# Reshaping a nanobody against an Imm53 family immunity protein

The target is an Imm53 family immunity protein from Actinoplanes: MVLPDRVADDYFDYLANWYAAQCDDDWEHEFGIRLQTLDNPGWNLQIDLVGTELEGQVLGMTRRDLEGGGWIVVAADGALFEVSCDPMSLRLAIHEFKQLVESD

The starting binder is a 112-residue nanobody: EVQLVESGGGLVQAGGSLRLSCVASGINIDDHFMAWYRQPPGNERDWVATIRRGNIEYADSVKGRFTVSRDNAKNTLYLQMNSLEPEDTATYYCWDFRNDIWGQGTLVTVSS

This is the structural model for those sequences.
């Protein structure tokens, strides 16, 4: 059973809603979101910022070791938000994007 | 499997130059966020320079002396080091942000 507040905290839905908000019959033909697995192993999430309200936002690179041997690296250069993380930290990776969006 | 291998280190006299190479295998690095770090003997690993597409940043201690470049045809990241000083003595590492992987390092020793 999914609680209403738990659905509101669903980071996957957050990405979907943000992506849908960027779609205007132009942006989504050149830009988007890319999520892939890594050989390291882990996840890599890339989100294009060009043409969005986040364009020009800079987030200095950070690398953090996480409890349980996890890791996450995050950066944004004004054109691209990029995060990589260990296999179990995808929610944290999406949370980092949410923080960028909401720090505006 | 993803692997980074640095080379080009060695002994050089102060004021001299070296070019370090970081050859990647198992991935194509042409659009990767990559960095050079160095670890002086008995010290922590320090950031040296970063490349993300066409945006390159340098630590203040090396700006104007070091240059990062990338050769996509050779899948290689370079660090050109000019006007070397004894304080540049360190093991130099390349790092790939996307995969969070490091090379084994290449030692640079700058003598007086």
């Amino acid at each position: 059973m999914v609680l209403p507040d738990r659905v509101a905290d669903d980071y996957f839905d957050y990405l979907a809603n943000w992506y849908a908000a960027q779609c205007d019959d132009d942006w989504e033909h050149e830009f988007g979101i890319r999520l892939q697995t890594l050989d390291n192993p882990g996840w890599n999430l890339q989100i294009d910022l060009v043409g969005t309200e986040l364009e020009g936002q800079v987030l200095g690179m950070t690398r953090r070791d996480l409890e349980g041997g996890g890791w996450i690296v995050v950066a944004a250069d004004g054109a691209l938000f990029e995060v990589s993380c260990d296999p179990m930290s995808l929610r944290l990776a999406i949370h980092e994007f949410k923080q960028l969006v909401e720090s505006d | 499997e993803v692997q980074l291998v640095e080379s080009g280190g060695g002994l050089v006299q102060a004021g001299g130059s070296l070019r370090l190479s970081c050859v990647a295998s198992g991935i194509n690095i042409d659009d990767h966020f990559m960095a050079w770090y160095r670890q002086p003997p008995g010290n922590e690993r320090d950031w040296v320079a970063t490349i993300r597409r066409g945006n390159i940043e340098y630590a203040d201690s090396v700006k104007g002396r070091f240059t990062v470049s990338r050769d996509n045809a050779k899948n290689t990241l370079y660090l050109q080091m000019n006007s070397l000083e004894p304080e540049d003595t360190a093991t130099y590492y390349c790092w790939d942000f996307r995969n969070d992987i490091w090379g084994q390092g290449t030692l640079v020793t700058v003598s007086s």

The site spans the target's β-strands and neighbouring loops. Target Met61, Val73 and Ala75 form a hydrophobic patch, accompanied by acidic Asp77 and Glu82, basic Arg63 and polar Asn40.

Numbering runs sequentially along each chain, not by an antibody scheme. Nothing here is measured; every structure and outcome is predicted. Each round makes substitutions in the working design, the best binder so far, and is compared with it.

## Round 1: W95Y/F97W

What does W95Y/F97W do to binding strength?

Result: Predicted strength decreases.

In the binder's CDR3 loop, Trp95 rests against target Met61 and Val73, whereas Tyr95 only grazes Arg63 and Val73. Binder Trp97 keeps phenylalanine's contacts and adds target Val83. Lost packing or extra bulk could be responsible.

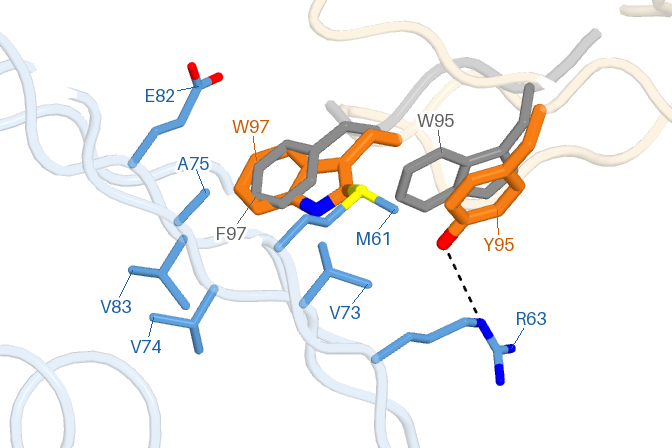
W95Y/F97W near target Met61 and Val73, with old side chains gray, new ones orange and target residues blue. In every panel, a dashed line is a polar contact in that particular model; some don't hold up in repeat predictions, and the text doesn't count them.

## Round 2: R53L/N99S

Does R53L/N99S enhance binding?

Result: No, it sharply reduces predicted binding.

Binder Arg53 forms a salt bridge with target Asp77, and binder Asn99 makes a backbone hydrogen bond to target Asn40. The variant cannot be placed reliably. Losing the charge pair is a plausible cause, though neither substitution is isolated.

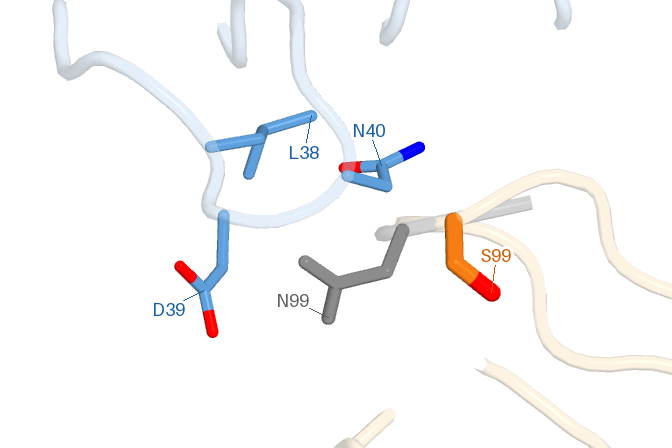
N99S beside target Leu38, Asp39 and Asn40.

## Round 3: R53H/F97W

Would R53H/F97W make a stronger or weaker binder?

Result: Much weaker, by prediction.

No dependable complex emerges. Mostly neutral histidine probably cannot replace binder Arg53 opposite target Asp77, while tryptophan may crowd the target patch that binder Phe97 covers.

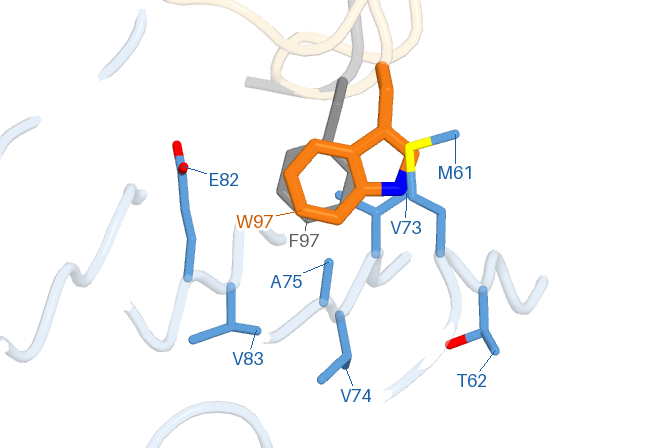
F97W with target Met61, Val73 and Glu82.

## Round 4: D100M

Does D100M affect binding?

Result: It seems to: modelled binding weakens greatly.

Binder Asp100 pairs with target Arg63 and leans on Trp71. With methionine, the binder's placement becomes uncertain, suggesting that this spot prefers a short, polar side chain.

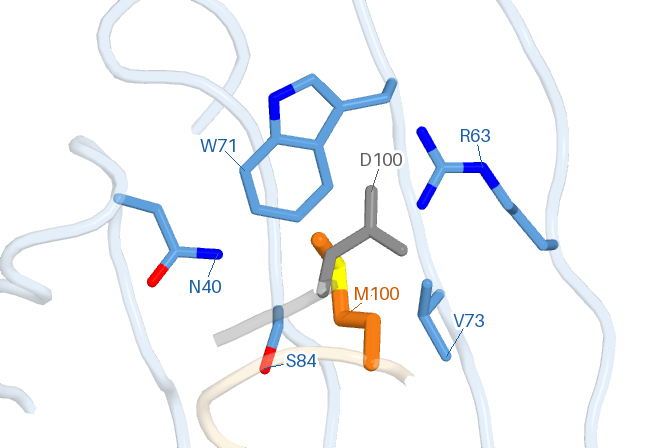
D100M near target Asn40, Arg63 and Trp71.

## Round 5: F97Y

Does F97Y make the binder less effective?

Result: Yes, it is predicted to be far less effective.

Binder Phe97 nestles among target Met61, Val73, Val74, Ala75 and Glu82. Adding just a hydroxyl leaves no convincing fit, perhaps because that group lacks room or a hydrogen-bond partner.

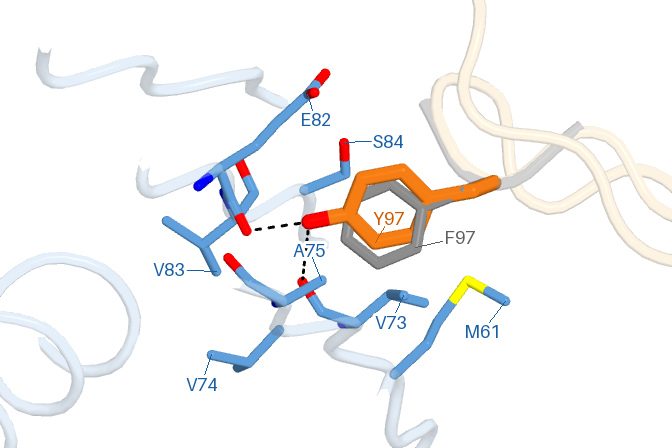
F97Y among target Met61, Val73, Ala75 and Glu82.

## Round 6: F97L/N99S

What is the impact of F97L/N99S?

Result: Predicted binding strength increases greatly, and this becomes the working design.

Binder Leu97 retains target Met61, Val73 and Glu82 and gains a backbone hydrogen bond to Ser84. Binder Ser99 loses the bond to target Asn40, while binder Phe33 trades target Met61 for Ala76, Asp77 and Leu80. The smaller leucine may let the loop settle closer, but the credit belongs to the pair.

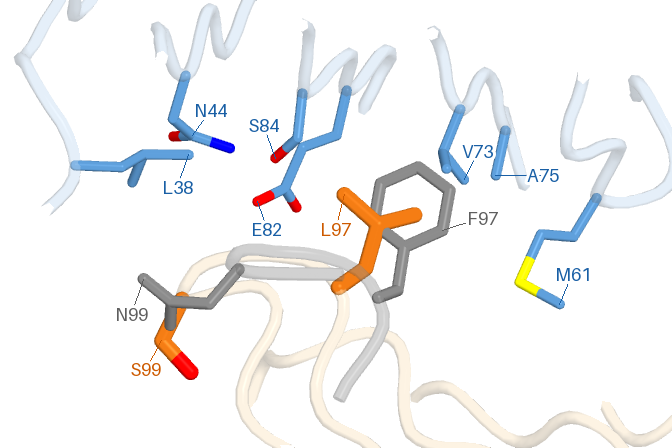
F97L/N99S with target Leu38, Val73 and Ser84.

## Round 7: D100P

Does D100P improve binding?

Result: No, it reduces computed binding.

Binder Asp100 now hydrogen-bonds to target Asn40 as well as pairing with Arg63. Proline touches target Asn40 and Trp71 but makes neither polar interaction, which likely explains the decline.

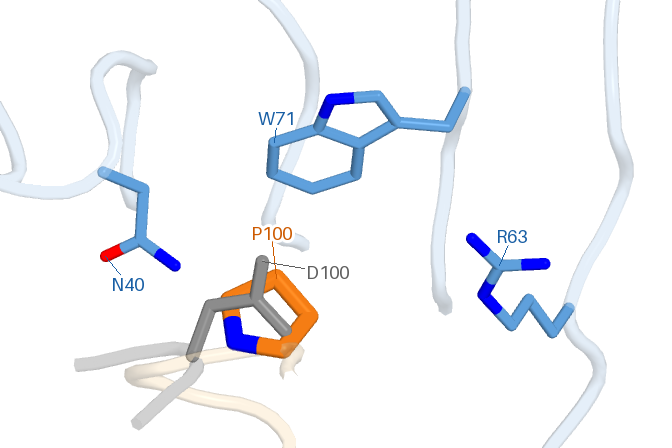
D100P beside target Asn40, Arg63 and Trp71.

## Round 8: L97M/D100N

Is the binder stronger or weaker with L97M/D100N?

Result: Stronger, as modelled. Both substitutions carry forward.

Binder Met97 gives up target Met61 but adds Val74, Ala75 and Val83, keeping the Ser84 bond. Binder Asn100 loses the salt bridge yet hydrogen-bonds to target Asn40 through both side chain and backbone. Methionine's flexibility may suit the strands, and the charge at binder position 100 appears dispensable in this pairing.

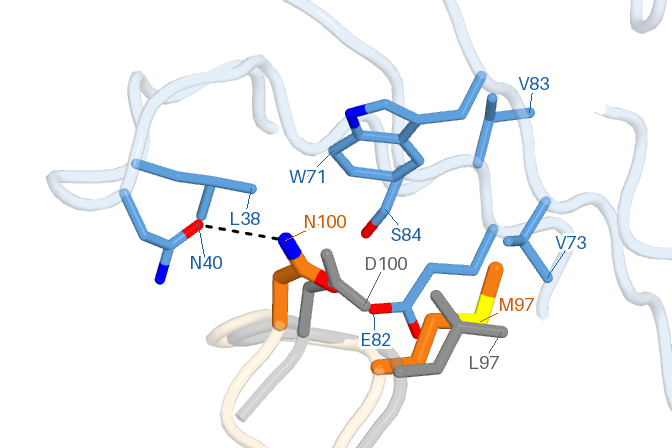
L97M/D100N with target Asn40, Trp71, Val73 and Val83.

## Round 9: N55Y

Does N55Y change how well the binder binds?

Result: It seems to: predicted binding improves, and Tyr55 joins the working design.

In CDR2, binder Asn55 hydrogen-bonds to target Asp77. Tyrosine drops that bond but still lies against Asp77 and reaches target Val58. The added hydrophobic contact probably outweighs the loss.

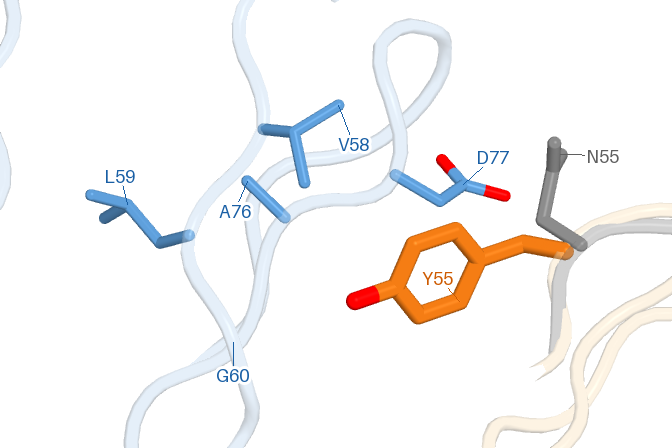
N55Y near target Val58 and Asp77.

## Round 10: F33I

Does F33I leave the binder less effective?

Result: Yes, far less effective in the prediction.

In CDR1, binder Phe33 spans target Met61, Ala75, Ala76, Asp77, Leu80 and Glu82. Isoleucine reaches only Met61, and several CDR2 contacts disappear too. A branched side chain apparently cannot replace the broad ring.

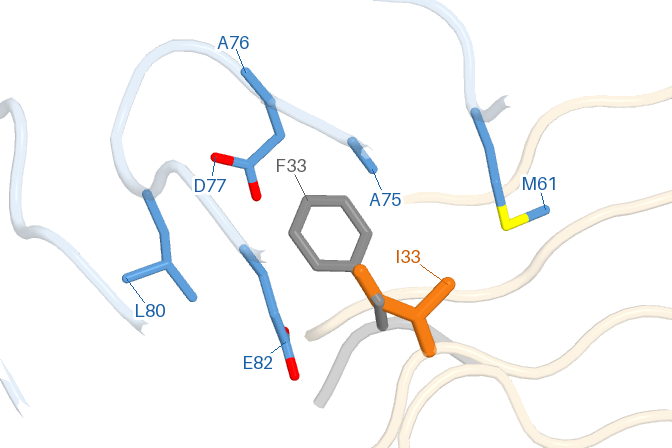
F33I among target Met61, Ala75, Asp77 and Leu80.

## Round 11: F33Y/I101E

How does F33Y/I101E affect binding strength?

Result: Predicted strength is about the same, so the working design stays.

Binder Tyr33 preserves the ring's contacts and adds hydrogen bonds to target Asp77 and Leu80. Binder Glu101 bonds to target Asn40, which isoleucine only brushed, but sits near negatively charged Asp39. Gains and repulsion may cancel.

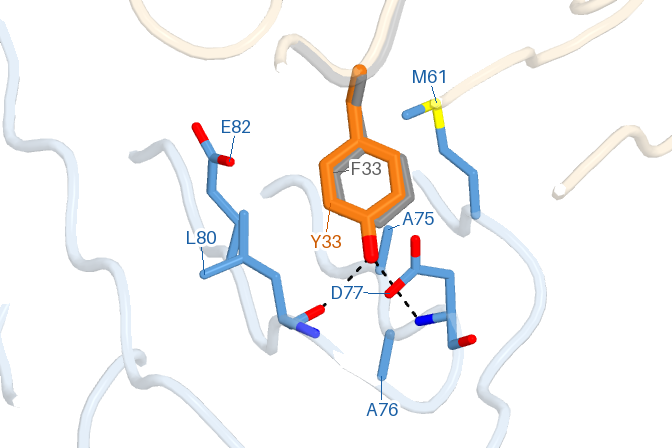
F33Y with target Met61, Asp77 and Leu80.

## Round 12: R52W

Does the R52W variant enhance binding?

Result: No, expected binding falls steeply.

Binder Arg52 lies against target Leu80 and forms a salt bridge with Asp77. Tryptophan yields no trustworthy arrangement, plausibly because it removes a positive charge facing acidic surface.

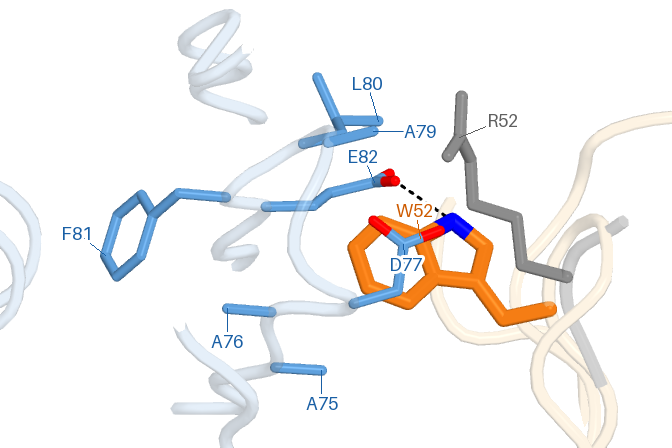
R52W near target Asp77, Leu80 and Glu82.

## Round 13: Y55W/M97F

Would Y55W/M97F give a stronger or weaker binder?

Result: Weaker, by prediction.

Binder Trp55 adds target Gly60, and binder Phe97 adds packing against target Met61 and Ser84. Meanwhile, binder Phe33 and Thr50 lose target Met61. The larger rings may disturb their neighbours, though the contacts give no clear explanation.

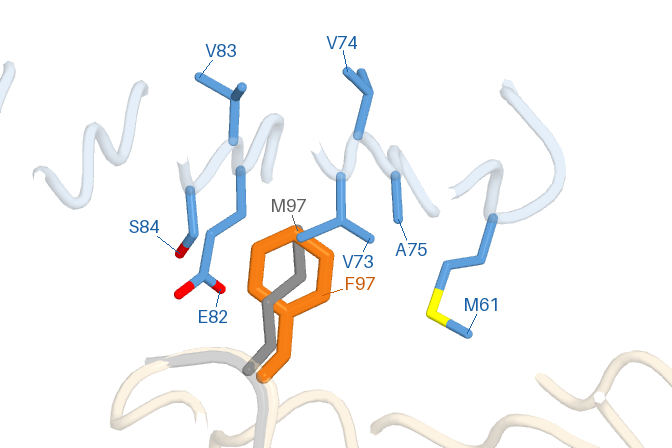
M97F among target Met61, Val73 and Ser84.

## Round 14: Y55R/E57D

Does Y55R/E57D make a difference?

Result: It seems to: computed binding weakens drastically.

The variant has no reliable docking position. Arginine removes the binder ring covering target Val58, and aspartate may be too short to keep binder Glu57's hydrogen bond to the target Met61 backbone.

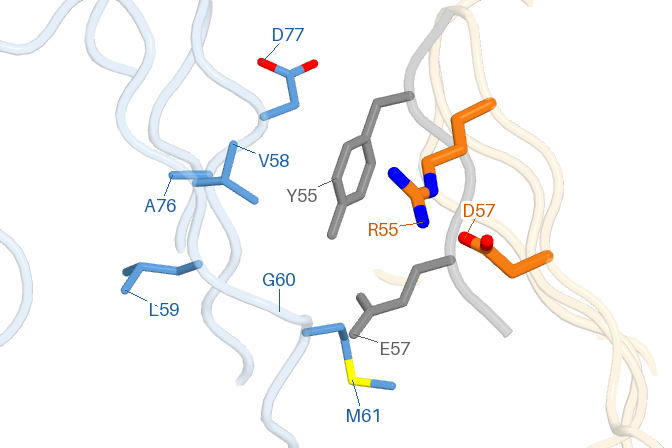
Y55R/E57D beside target Val58, Met61 and Asp77.

## Round 15: F33D/R98K

Does F33D/R98K render the binder less effective?

Result: Yes, it is expected to be much less effective.

The new contacts are uncertain. Aspartate replaces the binder's ring with a charge that could repel target Asp77 and Glu82. Lysine may not reproduce binder Arg98's combined bonding to target Gln46 and Glu82.

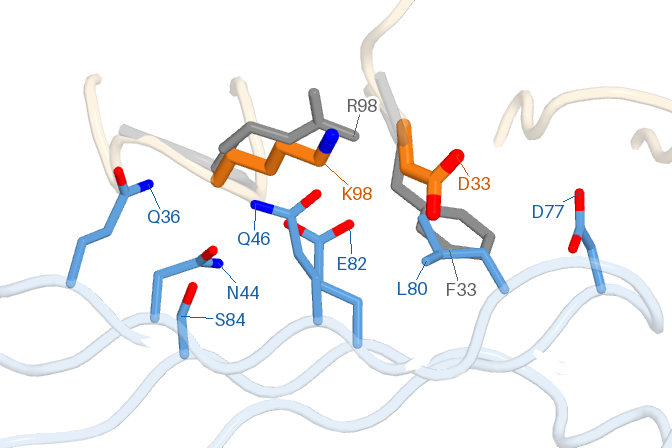
F33D/R98K laid onto the earlier design's pose, near target Gln46, Asp77 and Glu82.

## Round 16: N100R

What does N100R do to binding strength?

Result: Predicted strength decreases greatly.

Binder Arg100 still touches target Trp71 but loses asparagine's hydrogen bonding to Asn40. It is probably too long, and nearby target Arg63 may disfavor its charge.

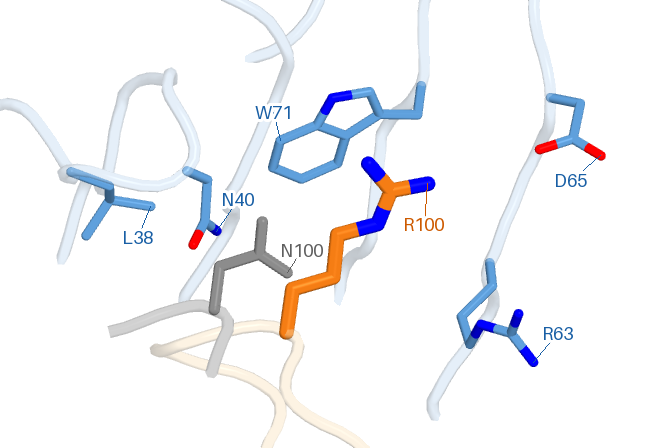
N100R with target Asn40, Arg63 and Trp71.

## Round 17: R52H/M97L

Does R52H/M97L strengthen binding?

Result: No, modelled binding drops sharply.

Binder His52 reduces the salt bridge with target Asp77 to a hydrogen bond. Binder Leu97 regains target Met61 but loses Val74, Ala75 and Val83. Since leucine is tolerated in round 6, histidine is the likelier main cause, though both may contribute.

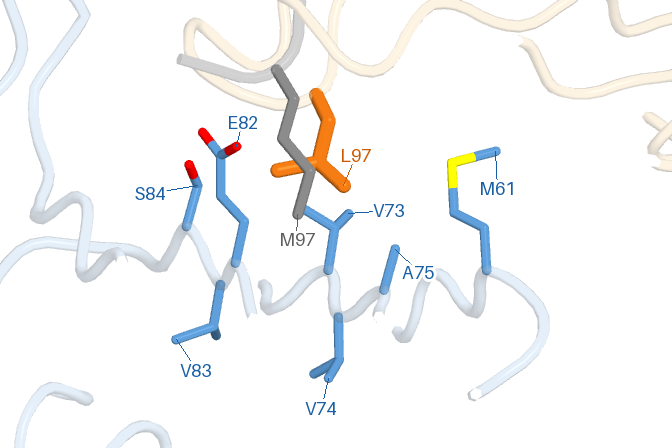
M97L among target Met61, Val74, Ala75 and Val83.

## Round 18: R52Y/E57D

With R52Y/E57D, is the binder stronger or weaker?

Result: Far weaker, as computed.

Binder Tyr52 still contacts target Asp77 and Leu80, but without a salt bridge. Binder Asp57 loses the bond to the target Met61 backbone and merely skims Gly60. Either loss could matter.

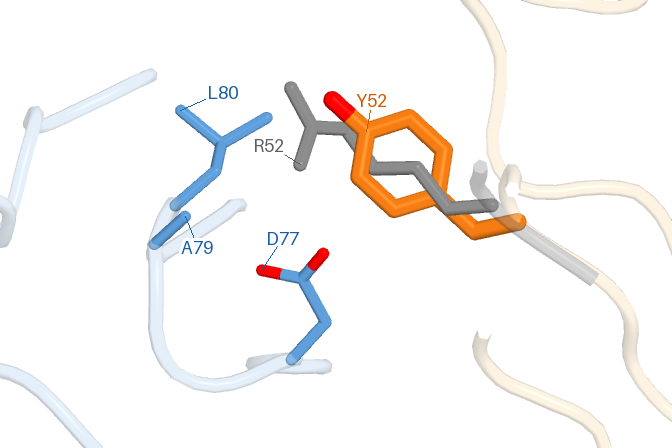
R52Y beside target Asp77, Ala79 and Leu80.

## The final design: N55Y/F97M/N99S/D100N

The best design comes from round 9 and is predicted to bind far better than the start, with a confidently modelled interface.

Its sequence is: EVQLVESGGGLVQAGGSLRLSCVASGINIDDHFMAWYRQPPGNERDWVATIRRGYIEYADSVKGRFTVSRDNAKNTLYLQMNSLEPEDTATYYCWDMRSNIWGQGTLVTVSS

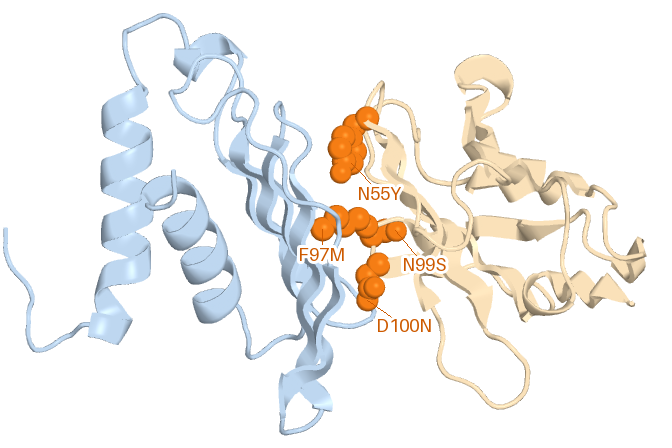
The final complex, with the target pale blue, the binder pale orange and side chains that differ from the start as orange spheres.

## What this target wants

Over the target's hydrophobic patch, the predictions favor an aromatic ring at binder position 33, tryptophan at 95 and a flexible, nonpolar side chain such as methionine at 97. Tyrosine at binder position 55 extends the packing to target Val58.

Around that core, they favor binder Arg52 opposite target Asp77, binder Glu57 reaching the target Met61 backbone, and binder Arg98 engaging target Gln46 and Glu82. Short, polar binder residues, Ser99 and Asn100, suit target Asn40. Binder Arg53 also seems worth keeping, although the evidence at 53, 57, 95, 98 and 99, and for methionine at 97, comes only from paired substitutions.

On the binder, the predictions argue against tyrosine or tryptophan at 97, losing the ring at 33, swapping Arg52 for a ring, and placing proline or a long side chain at 100.